# Design review: a nanobody against a MarR family regulator

The target was a MarR family DNA-binding transcriptional regulator from Actinomycetes.

Target sequence: MSTGRGELEAAAFAEIPQFVSATTLFQNAVADQLGVPVNDLHCLNLVSSGQAVTPTQLAECMGMTTGAVTKMLDRMQEQRLIRREHDPGDRRRVIISQLPDRLAELAELYRPMAAFLQERLAACTVDQLRFIADFAGTARDVALDQAALLRRNGKAHATRRAAAEKRERM

Starting nanobody, numbered sequentially along the chain: EVQLQASGGGLVQAGGSLRLSCAASRSIASFLMMGWYRQAPGKQRELVASIFRNGATNYPDSVKGRFAISRDNAENTVYLQMNSLKPEDTAVYYCNTIYGLFNQFWGQGTQVTVSS

Predicted structure:
Amino acid sequence: MSTGRGELEAAAFAEIPQFVSATTLFQNAVADQLGVPVNDLHCLNLVSSGQAVTPTQLAECMGMTTGAVTKMLDRMQEQRLIRREHDPGDRRRVIISQLPDRLAELAELYRPMAAFLQERLAACTVDQLRFIADFAGTARDVALDQAALLRRNGKAHATRRAAAEKRERM
Amino acid sequence: EVQLQASGGGLVQAGGSLRLSCAASRSIASFLMMGWYRQAPGKQRELVASIFRNGATNYPDSVKGRFAISRDNAENTVYLQMNSLKPEDTAVYYCNTIYGLFNQFWGQGTQVTVSS
Repeated sequence: MSTGRGELEAAAFAEIPQFVSATTLFQNAVADQLGVPVNDLHCLNLVSSGQAVTPTQLAECMGMTTGAVTKMLDRMQEQRLIRREHDPGDRRRVIISQLPDRLAELAELYRPMAAFLQERLAACTVDQLRFIADFAGTARDVALDQAALLRRNGKAHATRRAAAEKRERM
Repeated sequence: EVQLQASGGGLVQAGGSLRLSCAASRSIASFLMMGWYRQAPGKQRELVASIFRNGATNYPDSVKGRFAISRDNAENTVYLQMNSLKPEDTAVYYCNTIYGLFNQFWGQGTQVTVSS
């Protein structure tokens, strides 16, 4: 008899946070090798996935000010990572498009991790592949939603504290 | 694994047109990018068209306005429409895709020859 449900559940709770931490460290190393800040990689991921395609959406997803997003996009455009263009469906709207120029560099940096993932997924059954894709997609969406909630709650807490401090001085 | 099959090459006179097709063995809707590259004898392989999942396209100046990339998600196929062909467009054309953790997959080449 292999591992029981309780033991497997405990292992998942232990390993998932370590996996997240390790992938964060890896992304920092990739950014260092590309010569860009790690937020530029986060921006590329959001744009490539379609989760954020306007500067406003990027600011919201990344918890950045409009000014900070503008500076990031200026740098990324100069580095040939992205371009700005008008939305064909709404000319007032600016959208961010990824450029292919540096994809070969990214592919080379990710190659050992990509090879590992490809090998492990090739060994999976259809049901296992379905579970992995569903879990990863759901976890991504929850993580982004929860990050946004924390930022909104943090703003509300800071506003209430500032108001309370003002009343105390009066 | 992704398999890509490129077709549609051939011999055409200068000023003519060709349409290349790249059929994928699985759904192309999830691919980050699909692209067409070409390699002439003695030259490095160069990108001539790309289309990203969000529909954004890119072309180098040498082909801009003459080449158009498009995709048909229902047929799992990407196309390269090549118009106003010149002898310098003579090359082996390859399609490729990038998806997942930047995994690259390449199709076999298809020869395009443009005569004077």

All structures and effects on binding described here are a prediction model's estimates, presumably sensible but never measured.

## CDR2 and the target's strands

The first mutant was R53V/A56L. Binder Arg53 had hydrogen-bonded to the backbone of target Ser48, while binder Ala56 had grazed target Arg83, Glu85 and Ser97. The mutant was predicted to bind much more weakly than the starting design, which remained the parent sequence. No reliable pose emerged, so a lost hydrogen bond and crowding by leucine are only possible explanations.

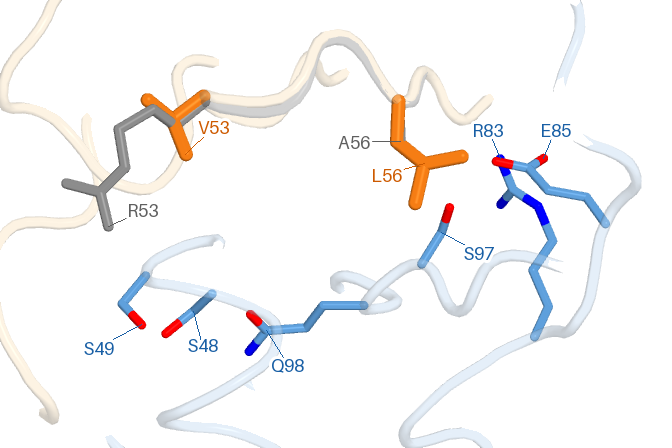
R53V/A56L laid onto the parent's pose near target Ser48, Arg83, Glu85 and Ser97, with old side chains gray, new ones orange and target residues blue. Dashes in these pictures mark polar contacts in a single prediction; some don't hold up in repeat predictions, and the text doesn't count them.

## The CDRs along the target's helices and loop

In S50D/L101F, the original serine had lightly touched target Pro100, and the leucine had packed against target Tyr110, Met113 and Ala114. The pair was predicted to destabilize the complex severely and was dropped. The binder could not be placed with confidence. A charge beside proline or an oversized ring against the helix could have been responsible.

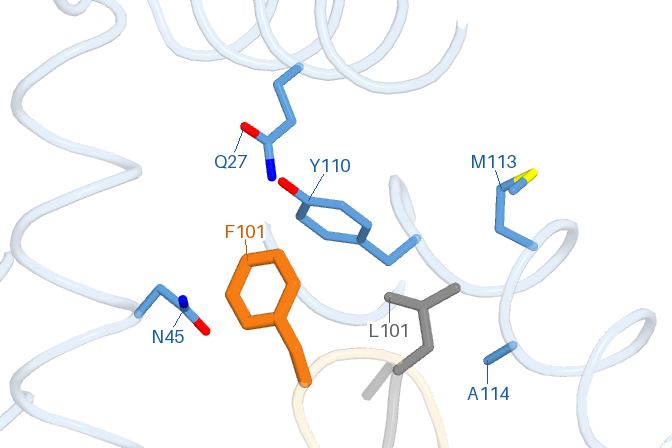
L101F beside target Tyr110, Met113 and Ala114.

L32I/F102Y changed a leucine resting on target Ser48 and a phenylalanine lying among target Leu103, Leu106, Ala107 and Tyr110. This mutant was predicted to bind more tightly and became the parent sequence. Binder Tyr102 kept the ring's contacts and added hydrogen bonds to target Asn45 and Ser48. Binder Ile32 reached target Leu103, and binder Leu101 reached target Leu117. Tyrosine plausibly suited a hydrophobic patch with a polar rim, though neither change was tested alone.

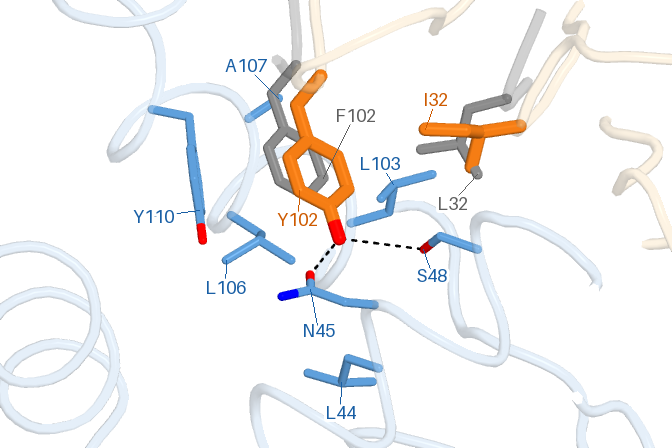
L32I/F102Y among target Asn45, Ser48, Leu103, Leu106, Ala107 and Tyr110.

Before N103Q/Q104A, binder Asn103 had hydrogen-bonded to target Gln118 and the backbone of target Ala114, while binder Gln104 had just brushed target Ala107. The changes were predicted to diminish binding greatly and were not kept. There was no dependable pose to inspect, but the longer glutamine may have misplaced its amide, or alanine may have removed support for CDR3.

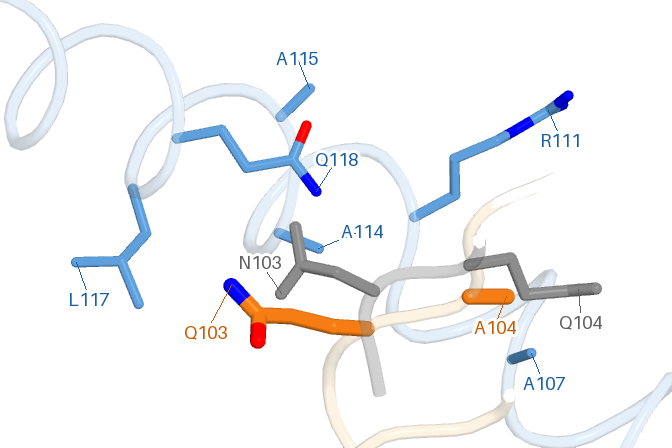
N103Q/Q104A near target Ala107, Ala114 and Gln118.

F52I/N58E replaced a ring packed against target Gln98, Pro100 and Leu103, and an asparagine that hydrogen-bonded to target Arg83 and touched Pro100. Much weaker binding was predicted, and the parent sequence stood. Both new side chains packed only on target Pro100, the bond to Arg83 vanished, and CDR3 lost contacts too. Binder Glu58 also lay near target Asp101, so repulsion may have compounded the thinner packing.

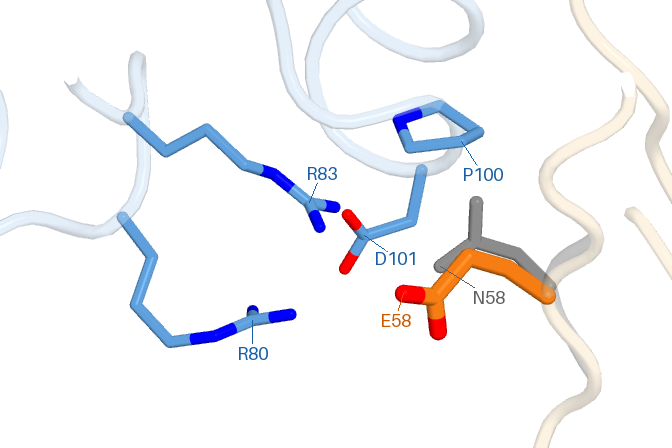
N58E near target Arg83, Pro100 and Asp101, with the parent binder laid onto the mutant's pose.

M33G/F105W altered a methionine lying against target Pro100 and Leu103 and a phenylalanine touching target Gln118. Predicted to destabilize the complex strongly, it was set aside. No convincing arrangement of the two chains was found. Glycine could have left a cavity and loosened CDR1, while tryptophan may have been too bulky.

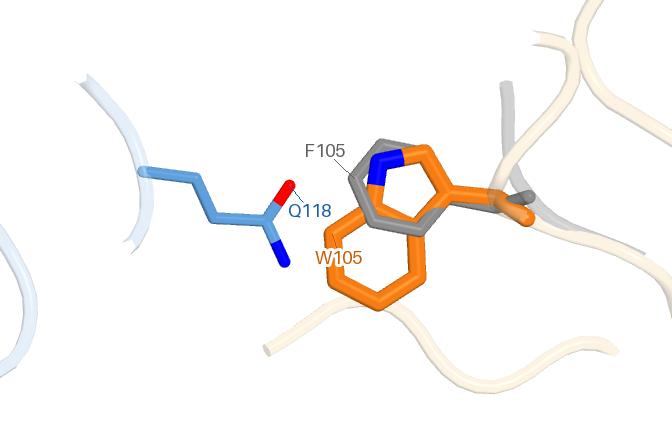
F105W laid onto the parent's pose beside target Gln118.

## CDR2 at the polar strands, CDR3 at the helix face

F52M/A56S exchanged the phenylalanine on target Gln98, Pro100 and Leu103, along with the alanine that skimmed target Glu85 and Ser97. The pair was predicted to boost binding, and both changes entered the parent sequence. Binder Met52 retained packing on target Pro100 and Leu103. Binder Ser56 hydrogen-bonded to target Arg83, Glu85 and Ser97, and binder Asn54 also gained a bond to that serine. A small hydroxyl seems well matched to this polar cluster, although the flexible methionine may have contributed.

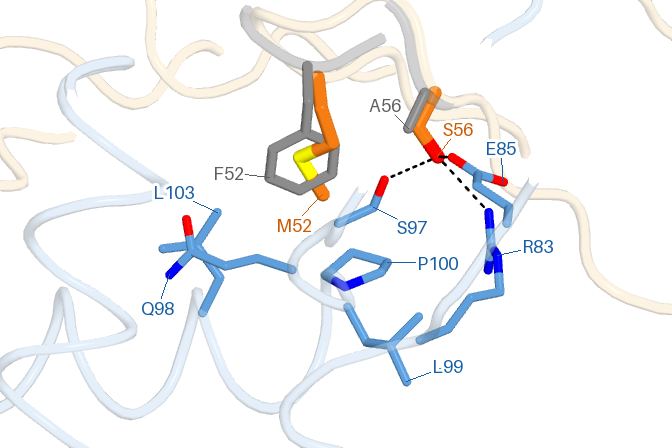
F52M/A56S with target Arg83, Glu85, Ser97, Pro100 and Leu103.

S56N/L101P replaced that hydrogen-bonding serine and the leucine spanning target Tyr110, Met113, Ala114 and Leu117. The mutant was predicted to bind more weakly and was discarded. The binder shifted, leaving its Asn56 scarcely in reach of target Glu85 and its Pro101 against target Tyr110 alone. Binder Arg45 also approached the like-charged target Arg111. Losses on both the polar and hydrophobic surfaces probably outweighed the new packing elsewhere.

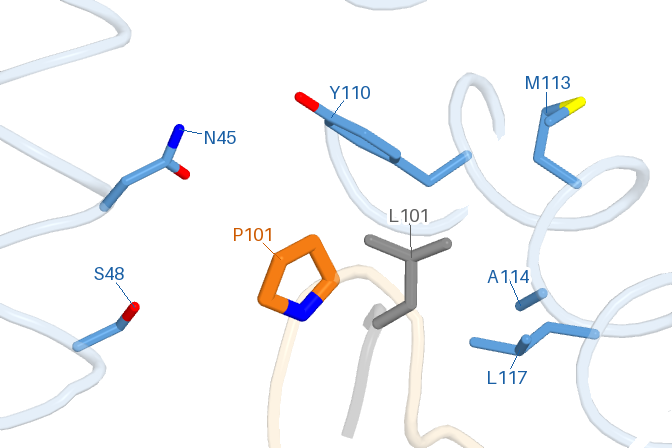
L101P facing target Tyr110, Met113, Ala114 and Leu117.

N58D/N103R changed two asparagines, the first hydrogen-bonded to target Arg83 and the second to target Ala114 and Gln118. Predicted binding was essentially unchanged, so the parent sequence was retained. Binder Asp58 formed a salt bridge with target Arg83 but sat near target Asp101. Binder Arg103 kept the bond to target Gln118 and lost the one to the Ala114 backbone. Repulsion and some lost packing may have offset the salt bridge.

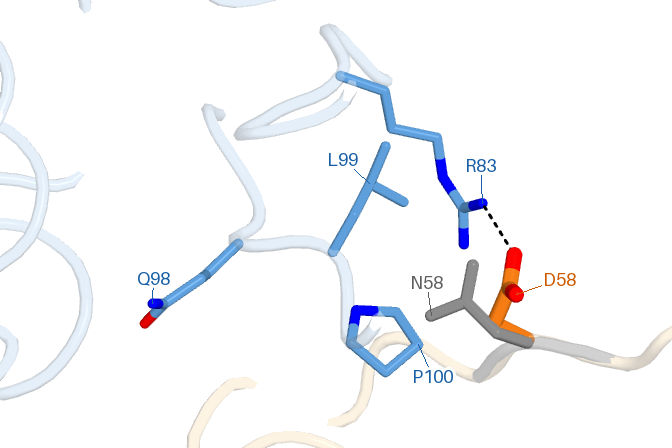
N58D beside target Arg83 and Pro100.

Y102S/N103H replaced the tyrosine bridging target Asn45, Ser48 and the hydrophobic patch, plus the asparagine bonded to target Ala114 and Gln118. This combination was predicted to diminish binding sharply and went no further. Binder Ser102 touched only target Tyr110, and binder His103 only target Ala114, with the hydrogen bonds gone at both positions. Serine offered a hydroxyl but presumably lacked the reach and surface of the ring.

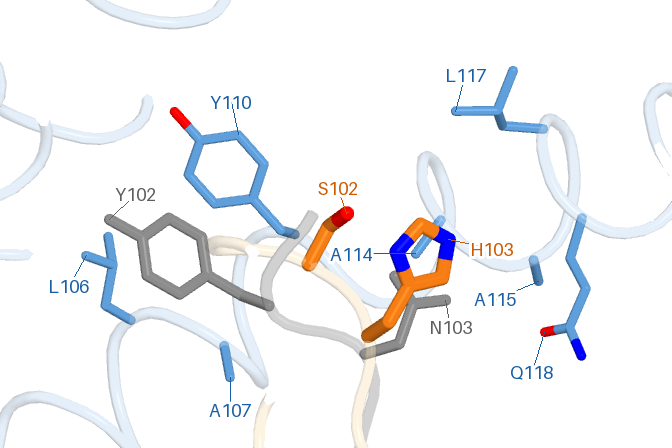
Y102S/N103H along target Leu106, Ala107, Tyr110, Ala114 and Gln118.

In G100P/N103R, the binder's glycine had made no lasting target contact, while its asparagine had bonded to target Ala114 and Gln118. The changes were predicted to stabilize the complex and were carried forward. The contacts did not explain this. The new proline made no steady contact, the arginine only grazed its neighbors, and binder Tyr102 lost its hydrogen bonds, although binder Ser50 gained packing on target Pro100. Proline may have stiffened CDR3 in a useful shape, but it was never tested alone.

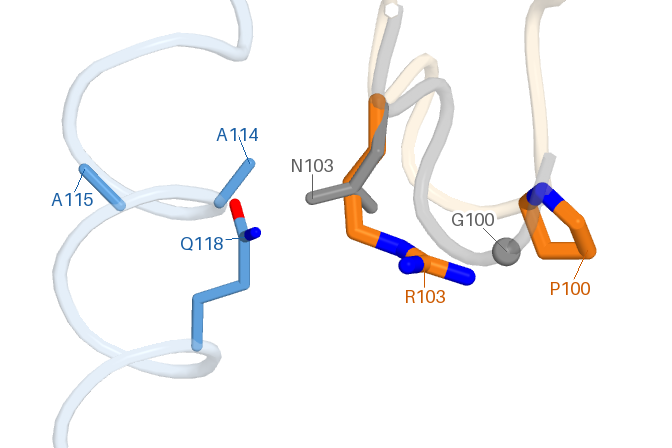
G100P/N103R near target Ala114, Ala115 and Gln118.

Y102E/F105E substituted two aromatic residues, one packed against target Leu103, Leu106, Ala107 and Tyr110, the other at the fringe of target Gln118. The mutant was predicted to bind far more weakly and was rejected. It yielded no trustworthy pose. A carboxylate is costly to bury, so glutamate was probably a poor match for the hydrophobic patch.

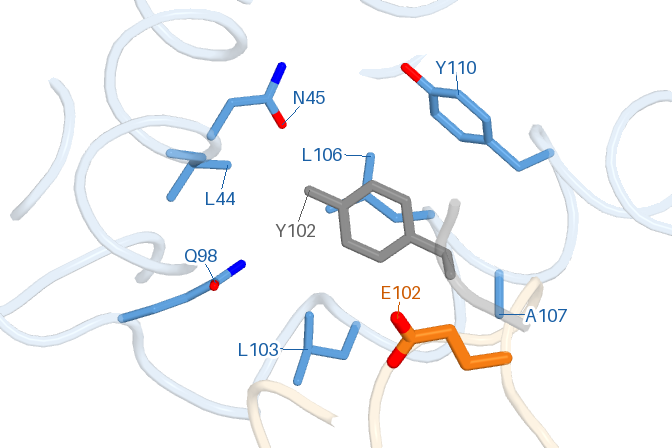
Y102E laid onto the parent's pose among target Leu103, Leu106, Ala107 and Tyr110.

## Around target Arg83

Before N54D/N58L, binder Asn54 had hydrogen-bonded to target Ser97, and binder Asn58 to target Arg83. A large destabilization of the complex was predicted, and neither change was kept. Binder Asp54 preserved its bond, but Leu58 merely packed on target Pro100, and binder Ser56 lost its bonds to target Arg83 and Glu85. This suggests that the polar contacts worked as a network, which either change could have disturbed.

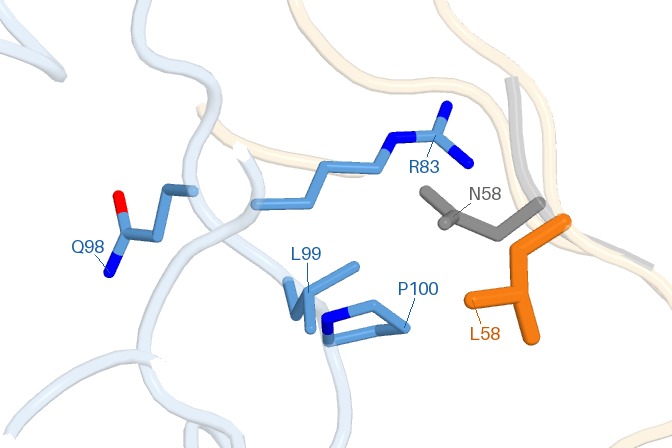
N58L next to target Arg83 and Pro100.

S56N/N58D changed the serine bonded to target Arg83 and Glu85 and the asparagine contacting target Arg83 and Pro100. The pair was predicted to diminish binding, leaving the parent sequence in place. Binder Asn56 bonded to target Glu85 and Ser97, while binder Asp58 made a salt bridge with target Arg83 but left Pro100. Both mutants carrying Asn56 had thus fared worse, hinting that serine fitted the site better.

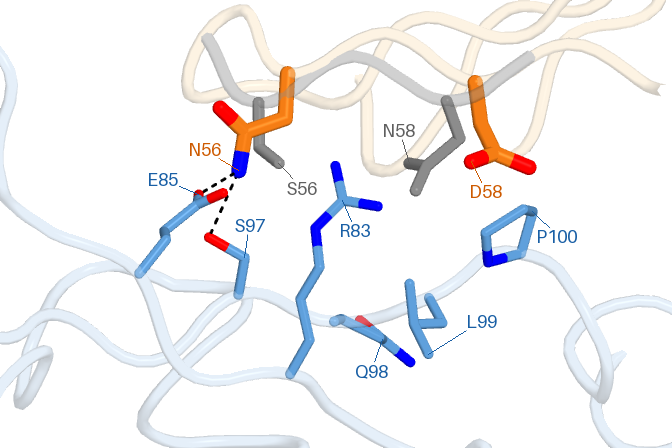
S56N/N58D facing target Arg83, Glu85, Ser97 and Pro100.

## Packing across the helices, loop and strands

I32L/R103L altered the isoleucine on target Ser48 and the arginine loosely touching target Ala114 and Gln118. Weaker binding was predicted, so the mutant was dropped. Binder Leu32 still met target Ser48, and binder Leu103 packed on both of the arginine's neighbors. However, binder Met33 and Ser50 lost contact with target Pro100, so the local gain may have come at a cost elsewhere.

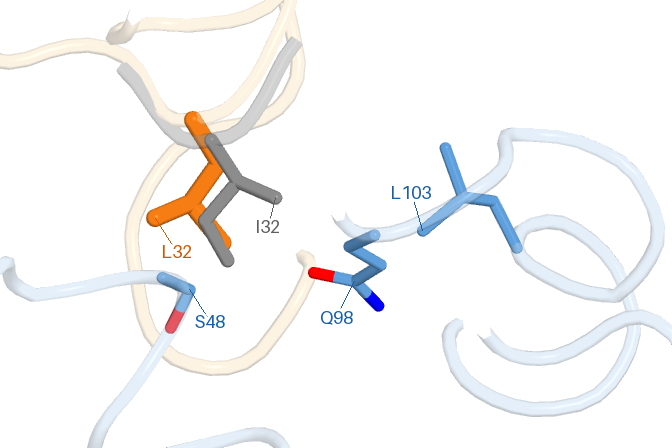
I32L near target Ser48, Gln98 and Leu103.

In T57L/L101N, the threonine had bonded through its backbone to target Arg83, and the leucine had covered target Tyr110, Ala114 and Leu117. The changes were predicted to destabilize the complex greatly and were not adopted. The backbone bond survived, but binder Asn101 hardly engaged the helix, and binder Met52 lost target Leu99 and Pro100. Putting an amide on a hydrophobic surface was a plausible cause, though a cost from Leu57 in the binder could not be excluded.

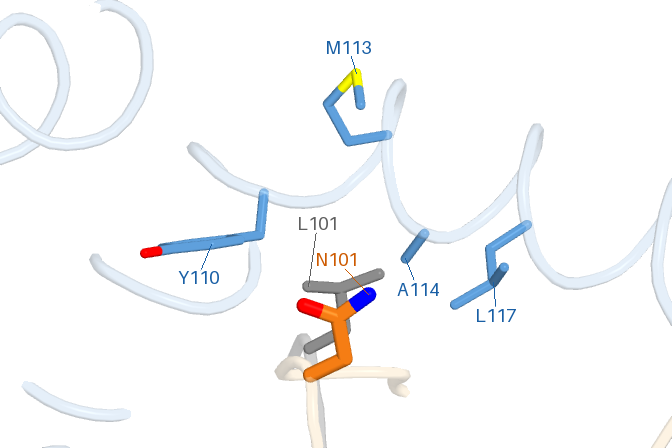
L101N opposite target Tyr110, Met113, Ala114 and Leu117.

S50T/S56V replaced one serine resting on target Pro100 and another bonded to target Arg83 and Glu85. This mutant was predicted to bind more weakly, and the parent sequence was kept. Binder Thr50 held its contact, while binder Val56 packed on target Glu85, Ile95 and Ser97 without hydrogen bonds. Binder Met52 again lost target Leu99 and Pro100. The added nonpolar contact apparently did not repay these losses.

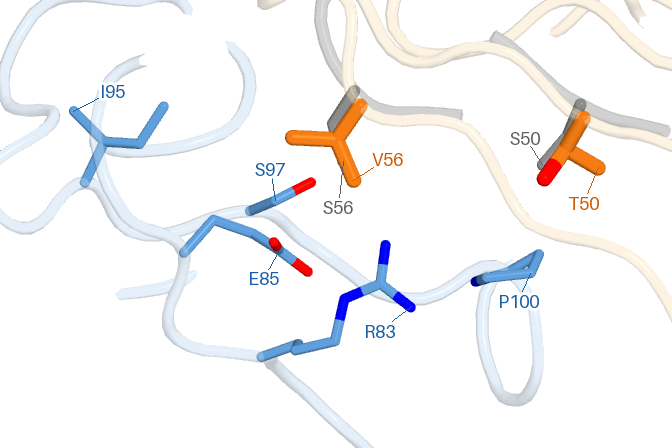
S50T/S56V with target Arg83, Glu85, Ile95, Ser97 and Pro100.

## The whole interface

The best design combined L32I/F52M/A56S/G100P/F102Y/N103R and was predicted to bind much more tightly than the starting nanobody, with a confidently modelled interface.

Final sequence: EVQLQASGGGLVQAGGSLRLSCAASRSIASFIMMGWYRQAPGKQRELVASIMRNGSTNYPDSVKGRFAISRDNAENTVYLQMNSLKPEDTAVYYCNTIYPLYRQFWGQGTQVTVSS

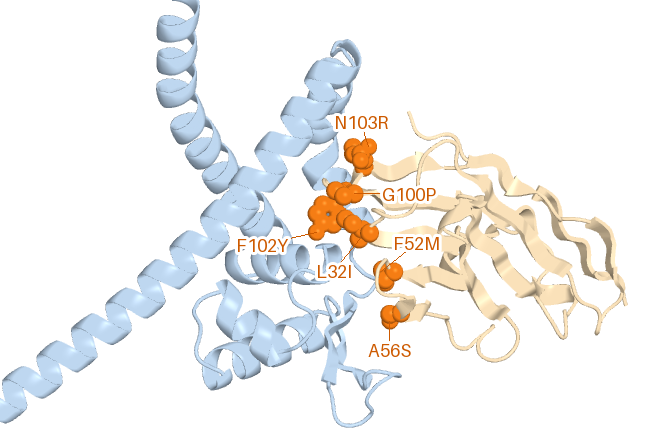
The final complex, with the target pale blue, the binder pale orange and side chains that differ from the start shown as orange spheres.

Because changes came in pairs, preferences at single positions are inferences. On the target's helical face from Leu103 to Leu117, the predictions favored leucine at binder position 101 and an aromatic ring at 102, supported by binder Ile98. The ring's packing persisted even when its hydrogen bonds did not. Around target Pro100, they favored close packing from binder Met33, Leu47, Ser50 and Met52.

At target Arg83, Glu85 and Ser97, the predictions favored small, neutral hydrogen-bonding partners: binder Asn54, Ser56 and Asn58, together with the backbone at 57. In the binder, they argued against side chains larger than serine at 56, leucine or glutamate at 58, glycine at 33, and any loss of the leucine at 101 or the ring at 102. A salt bridge from binder position 58 brought no evident predicted gain, perhaps because target Asp101 lay close by.